User: What is the target, and where is the site?

Reply: It is a stretch of dihydropteroate synthase, a folate-synthesis enzyme, from Enterobacteriaceae. The site combines a helical face carrying basic and hydrophobic side chains with a neighbouring strand and loop.

User: The target sequence is IQGKGIVNSISMKEGVDAFIHHAKLLRRYGAAVVVMAFDEQGQADTRARKIEICRRAYKILTGEVGFPAEDIIFDLNIFAVATGIE

The starting binder, a nanobody, is QVQLVESGGGLVQTGGSLRLSCAASGRTSDIAVYGWFRQAPGKEREFVSSINEVVDSTFYANSVKGRFTISRDNAKNTVYLQMNSLKAEDTAVYYCAAPILFRVPMLRPEEYDYWGQGTQVTVSS

Modelled complex:
């Protein structure tokens, strides 16, 4: 993905319809995207929820949206704001 | 901070088998991908195999497909590389690695953030 623009980020926080809409725009632009582990109920607070949210997002992006898999980047951080603490 | 420790390397004859282990410790809840890389003397570090929990899939370099199998023991935070039908060309230091951010697949060493110290595999005739 070297040389492509990277959008940080998109997620299912605002619902699946909005997620798909934004992803289709980014696909048309040729951008890579960071997907955050958020769903309609908020940020994932367990490893299991992180995996499930990312799995759901991956299926939607590569399936319905047709997003190139190599352009999808996952971020599983529980505490993105606190990444500098430890 | 994630620490990775490889074990299981050694000397083996051509056609033999070895099983490498990678024990992960620390903040492993953010890790969904593990990769194995290897480096022979005078060569660049190269991709061997990876396992990705998000897509429930494993990936292999063409040179090892059918001979190597990557697996994970969720209860032990341990990743394995089963190496069968070993060849002289498999002689290398084998490294376990994990990324902070990941995509599918991750074939380049530069994409990985945490690395073990490596374990030597030597295949002799």
């Amino acid at each position: 993905i070297q040389g492509k623009g990277i959008v940080n980020s998109i997620s299912m926080k605002e619902g699946v319809d909005a997620f798909i809409h934004h992803a289709k725009l980014l696909r048309r632009y040729g951008a890579a995207v960071v997907v955050m582990a958020f769903d309609e109920q908020g940020q994932a607070d367990t490893r299991a929820r992180k995996i499930e949210i990312c799995r759901r997002a991956y299926k939607i992006l590569t399936g319905e949206v047709g997003f190139p898999a190599e352009d999808i980047i996952f971020d599983l951080n529980i505490f993105a704001v606190a990444t500098g603490i430890e | 901070q994630v620490q990775l420790v490889e074990s299981g390397g050694g000397l083996v004859q051509t056609g033999g088998s070895l099983r490498l282990s990678c024990a992960a410790s620390g903040r492993t809840s953010d890790i969904a991908v593990y990769g194995w890389f290897r480096q022979a003397p005078g060569k660049e570090r190269e991709f061997v195999s990876s396992i990705n929990e998000v897509v429930d899939s494993t990936f292999y370099a063409n040179s090892v497909k059918g001979r190597f199998t990557i697996s994970r023991d969720n209860a032990k935070n341990t990743v394995y590389l089963q190496m069968n039908s070993l060849k002289a060309e498999d002689t290398a230091v084998y490294y376990c690695a994990a990324p902070i951010l990941f995509r599918v697949p991750m074939l380049r060493p530069e994409e990985y953030d945490y690395w073990g110290q490596g374990t030597q595999v030597t295949v002799s005739s």

How should I read the changes?

Reply: Each alters the binder and is compared with the running best, initially this design. Numbering is sequential along each chain, not by an antibody scheme. Nothing here has been made or tested; structures and outcomes alike are computed.

User: In the first trial, is D56E neutral for binding?

Reply: Yes, it is predicted to be neutral. In CDR2, Asp56 only grazes target Arg55. The longer glutamate packs against it and forms a salt bridge, yet brings no advantage, so Asp56 stays.

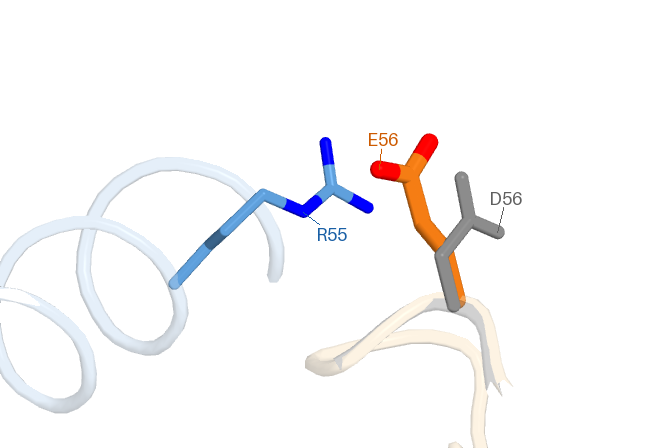
D56E beside target Arg55, with the old side chain gray, the new one orange and target residues blue. The close-ups each come from a single predicted structure, whose polar contacts are dashed; the text counts only contacts that most of the models share.

User: Is I100V a gain, a loss or neutral?

Reply: Neutral, as modelled. This CDR3 position has only marginal contact with target Phe74, with or without isoleucine's extra carbon. The change is not kept.

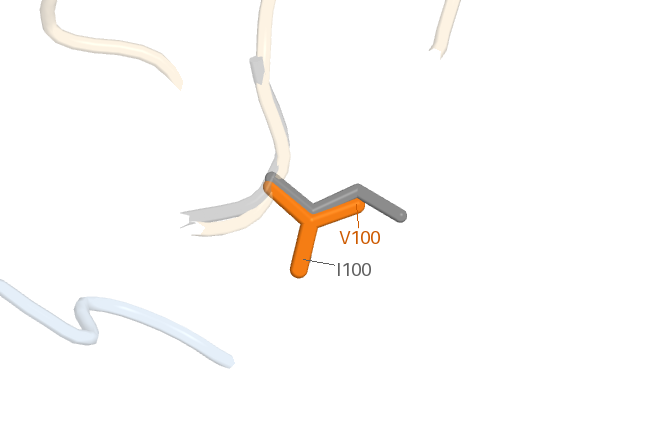
I100V, with no target residue close enough to draw.

User: True or false: with D56S, the binder no longer binds as well.

Reply: False; predicted binding is just as good. Serine hydrogen-bonds to target Arg55, suggesting that this position needs no negative charge. Asp56 remains.

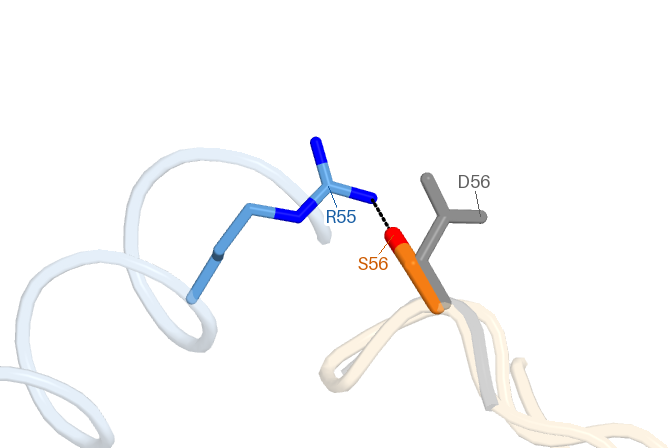
D56S beside target Arg55.

User: Does D30G+D56E improve recognition of the target?

Reply: No, predicted recognition is unaffected. In CDR1, glycine gives up Asp30's salt bridge with target Lys50 and most of its packing on Leu76 and Asn77. Binder Ser29 gains a hydrogen bond to that lysine and Glu56 pairs with target Arg55, which may compensate. Neither change is kept.

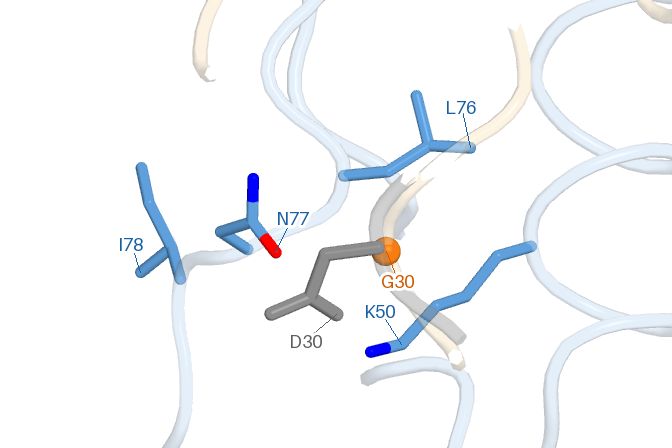
D30G with target Lys50, Leu76, Asn77 and Ile78.

User: Does I31S reduce binding?

Reply: No, it increases predicted binding and becomes the running best. Both residues at this CDR1 position make a backbone hydrogen bond to target Arg47, but the pose shifts. Binder Arg27 and Asp30 now pack on target Ile78, Ser29 trades packing on Arg47 for a backbone hydrogen bond, and Val54 loses its backbone hydrogen bond to target Arg55. The smaller, polar serine may let the loop settle more comfortably.

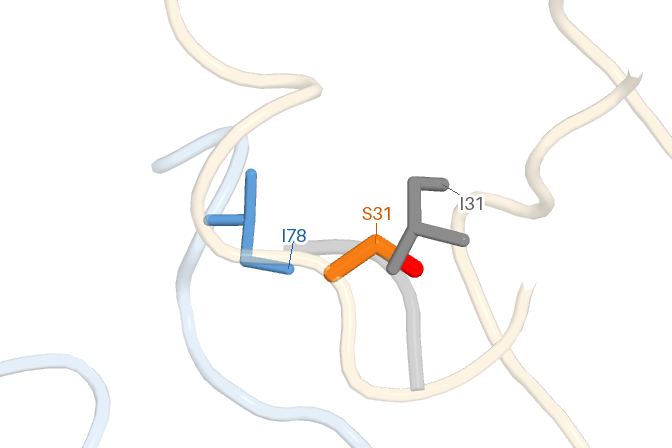
I31S with target Ile78.

User: Which binds more tightly, D30G+V54I or the running best?

Reply: Neither; they are predicted to be equivalent. Gly30 loses the salt bridge to target Lys50. In CDR2, Ile54 keeps valine's packing on target Cys54 and Phe74, though not Arg55, so this hydrophobic patch seems to accept a slightly larger side chain. The running best stands.

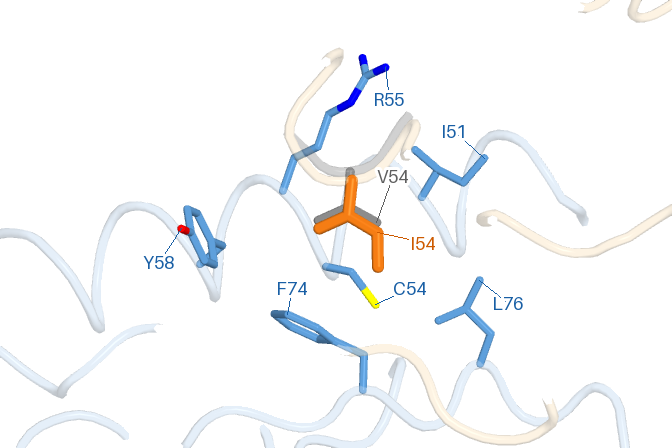
V54I with target Ile51, Cys54, Arg55, Tyr58, Phe74 and Leu76.

User: Is R27I+V54E neutral?

Reply: No, it is predicted to be severely detrimental and is dropped. Binder Arg27, in CDR1, packs on target Ile78 and Phe79, and Val54 on the Cys54 and Phe74 patch, but the variant has no reliable pose. Burying a carboxylate in that patch could be costly, although R27I may also be responsible.

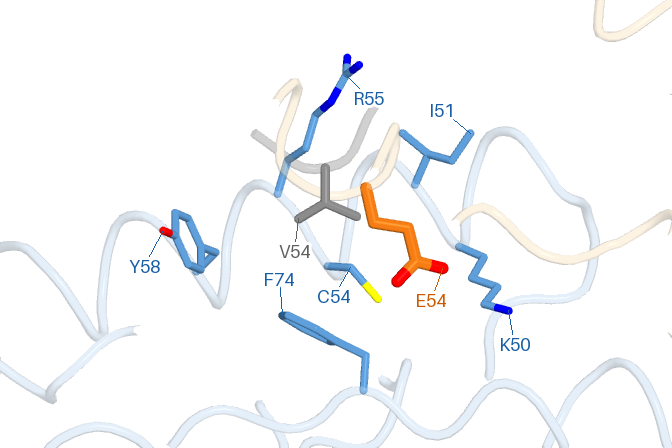
V54E with target Lys50, Ile51, Cys54, Arg55, Tyr58 and Phe74.

User: How would you label D30A: gain, loss or neutral?

Reply: Neutral in the prediction, so Asp30 stays. Alanine still packs on target Ile78 but cannot pair with Lys50. That salt bridge appears dispensable, perhaps because water competes well for both charges.

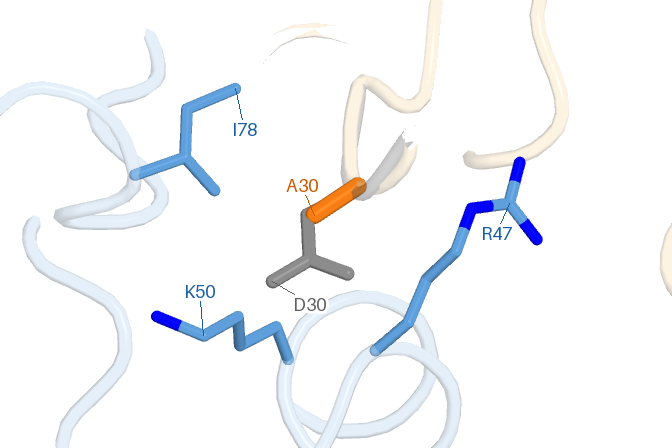
D30A with target Arg47, Lys50 and Ile78.

User: True or false: F102A binds less well than the running best.

Reply: False; computed binding holds, and the running best is unchanged. This CDR3 position loses its packing on target Phe74 but retains the backbone-to-backbone hydrogen bond with it, and still touches Leu76. Binder Ile100 adds a backbone pairing with target Leu76. The main chain may matter more here than the ring.

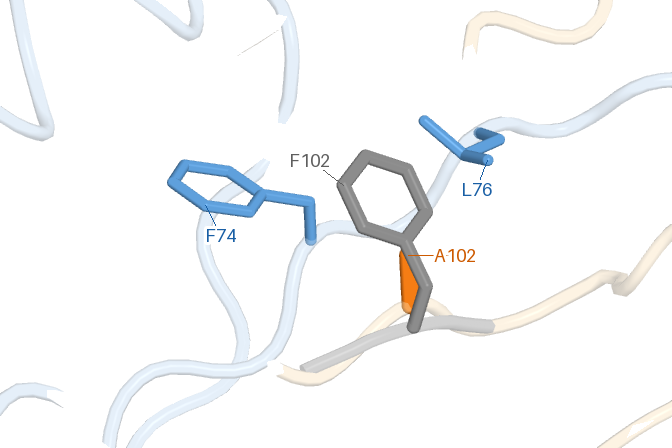
F102A with target Phe74 and Leu76.

User: Does S29G+Y114K improve recognition?

Reply: No, modelled recognition is unaffected, and neither is kept. In CDR1, Gly29 loses serine's backbone hydrogen bond to target Arg47. In CDR3, Lys114 packs on target Phe79 as tyrosine does, probably through its aliphatic stem.

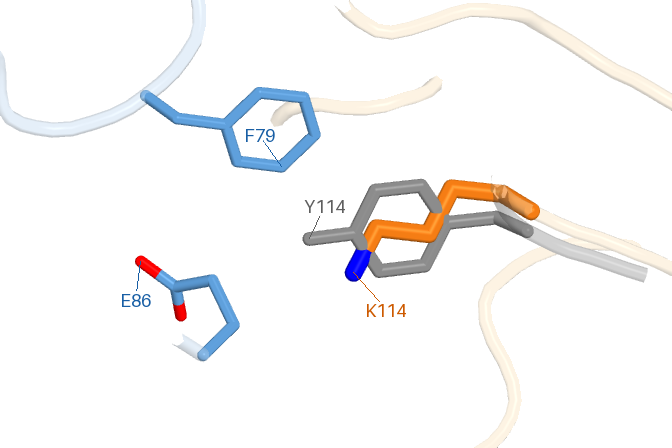
Y114K with target Phe79 and Glu86.

User: Does S29G alone reduce binding?

Reply: No, predicted binding holds. This time the backbone hydrogen bond to target Arg47 survives, so it does not require serine's side chain. Ser29 stays nonetheless.

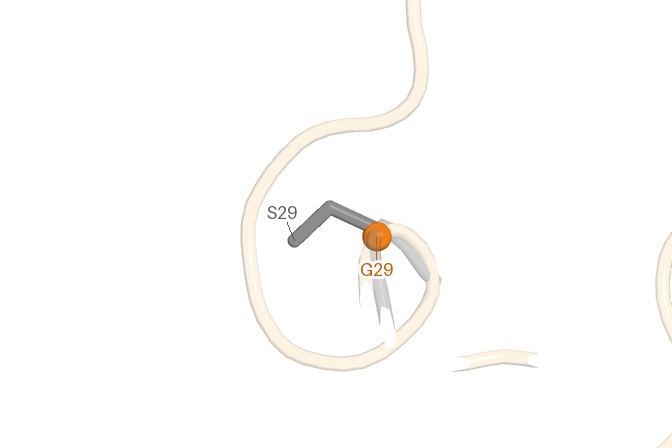
S29G, with no target residue within drawing range.

User: Which binds more tightly, S29Q or the running best?

Reply: Neither, by prediction, so nothing is adopted. Glutamine makes the same backbone hydrogen bond to target Arg47, and its longer side chain apparently adds nothing.

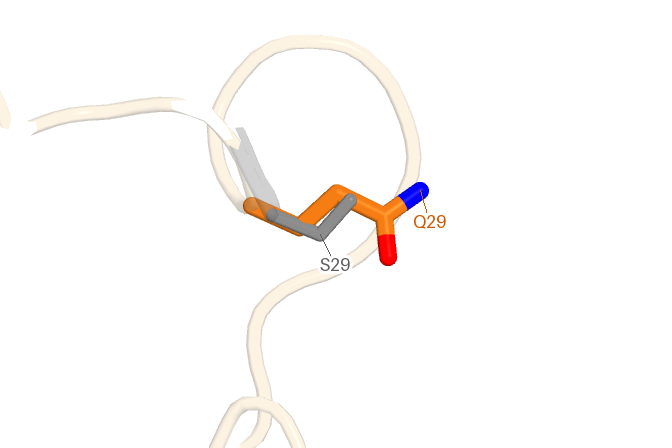
S29Q, with no target residue near enough to show.

User: Is D30A+R103K neutral?

Reply: Yes, computed binding is about the same. Ala30 again forgoes target Lys50. In CDR3, Arg103 hydrogen-bonds to the backbone of target Glu70 and packs on Ile73, whereas lysine only brushes Glu70 and Ile72. These contacts seem expendable, but the pair is not kept.

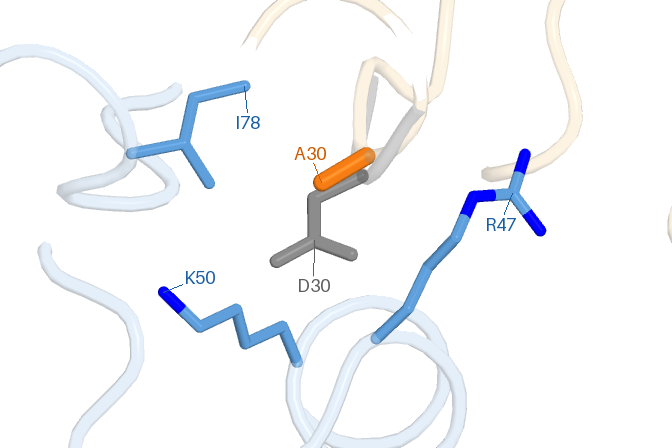
D30A with target Arg47, Lys50 and Ile78.

User: Is E53L+F102R a gain, a loss or neutral?

Reply: A large predicted loss, with no trustworthy pose, so it is discarded. In CDR2, Glu53 forms a salt bridge with target Arg47, packs on Ile51 and makes a backbone hydrogen bond to Arg55. Leucine cannot supply the charge, while Arg102 would bring one to hydrophobic target Phe74 and Leu76. Either could explain the loss.

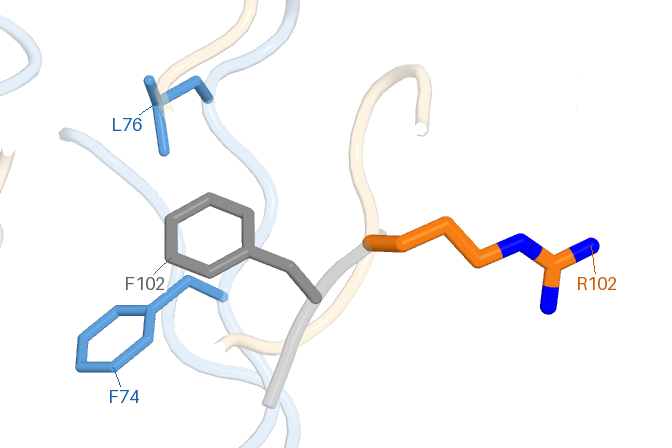
F102R with target Phe74 and Leu76, the variant laid onto the earlier design's pose.

User: True or false: D56Y+I100P binds less well than the running best.

Reply: True, predicted binding is weaker, and it is rejected. In the current pose, binder Asp56 has a salt bridge with target Arg55, which tyrosine replaces with a hydrogen bond and packing. Pro100 loses isoleucine's packing on target Phe79. Proline's rigidity may disturb CDR3 beside the target strand, but neither change is tried alone.

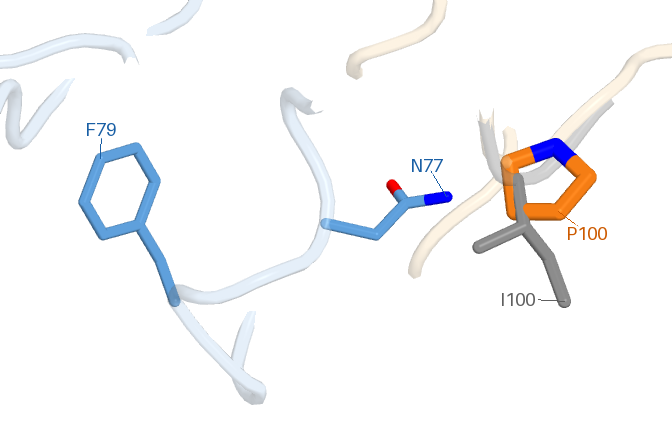
I100P with target Asn77 and Phe79.

User: Does A32R+E53Y improve recognition?

Reply: No, predicted recognition worsens sharply, leaving no dependable pose, and both are dropped. Binder Ala32, in CDR1, and Glu53 both pack on target Ile51. Larger replacements could crowd it, and they remove an acid and add a positive charge near target Arg47. Their separate effects are unknown.

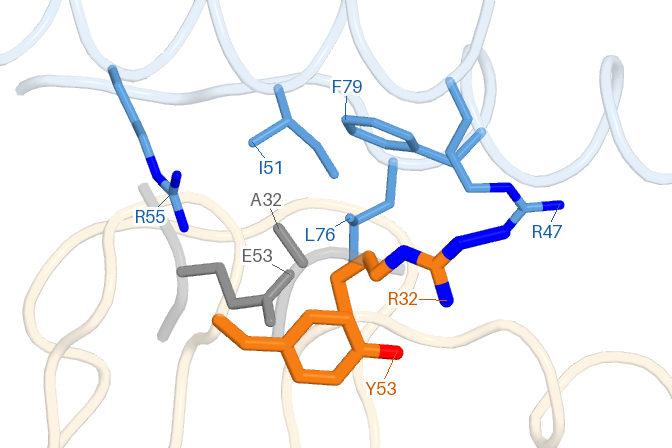
A32R+E53Y with target Arg47, Ile51, Arg55, Leu76 and Phe79.

User: Does Y114F reduce binding?

Reply: No, modelled binding holds. Without the hydroxyl, the ring sits more loosely against target Phe79, another sign that this position is tolerant. Tyr114 stays.

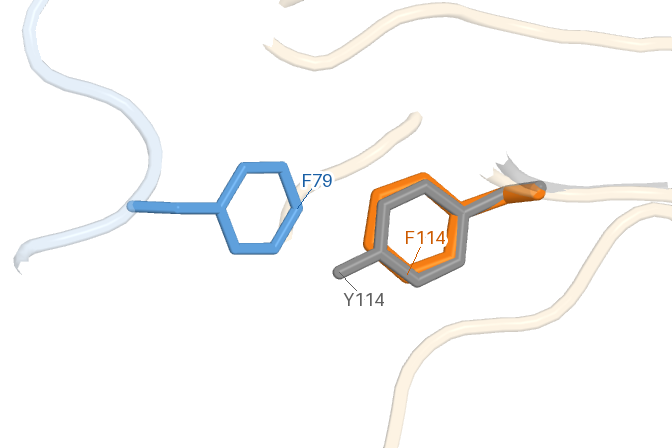
Y114F beside target Phe79.

User: Which binds more tightly, I100V+F102V or the running best?

Reply: The variant is predicted to, and it becomes the running best. Val100 still packs on target Phe79. Val102 gives up packing on target Phe74 but keeps the backbone pairing and the Leu76 contact. These contacts do not explain the gain, though valine's liking for extended backbones might. I100V alone is neutral in the starting design and F102V is never isolated, so the credit goes to the pair.

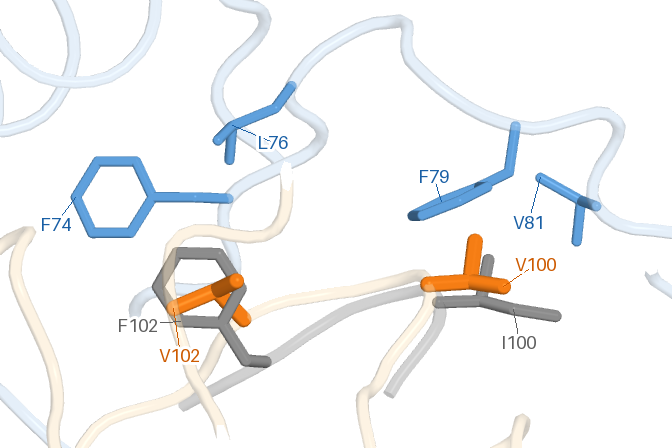
I100V+F102V with target Phe74, Leu76, Phe79 and Val81.

User: Which design is best overall?

Reply: The one carrying I31S+I100V+F102V. It is predicted to bind far better than the start, with moderate confidence in its interface.

Its sequence is QVQLVESGGGLVQTGGSLRLSCAASGRTSDSAVYGWFRQAPGKEREFVSSINEVVDSTFYANSVKGRFTISRDNAKNTVYLQMNSLKAEDTAVYYCAAPVLVRVPMLRPEEYDYWGQGTQVTVSS

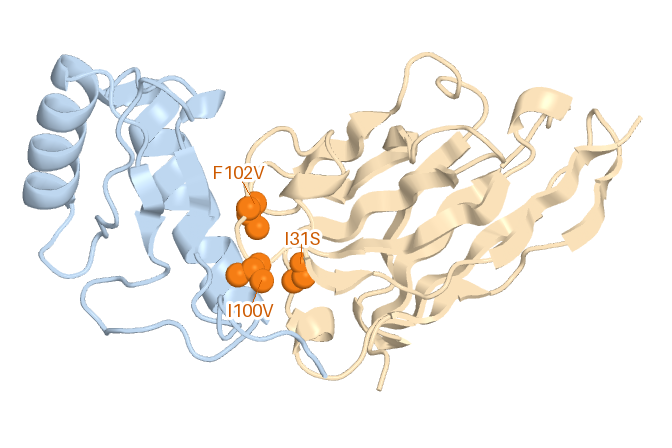
The whole final complex, with the target pale blue, the binder pale orange and side chains that differ from the start as orange spheres.

User: What does this target want from a binder?

Reply: On the helical face, the predictions favor a small serine at binder position 31 and retain Glu53 against target Arg47. Compact hydrophobic residues complete that side: binder Ala32 on target Ile51, Val54 on target Cys54, Tyr58 and Phe74, and Val55 and Val104 on target Tyr58.

Along the strand and loop, they favor valines together at binder positions 100 and 102, preserving the backbone pairing with target Phe74, while binder Leu101 covers target Ile73 and Asp75. Binder positions 29, 30, 56, 103 and 114 tolerate substitutions, and an added salt bridge does not guarantee a gain.

The predictions disfavor charges on the hydrophobic contacts at binder positions 54 and 102, bulk at 32, losing the acid at 53, and proline at 100. Each of those warnings comes from a paired change, so the blame remains an inference.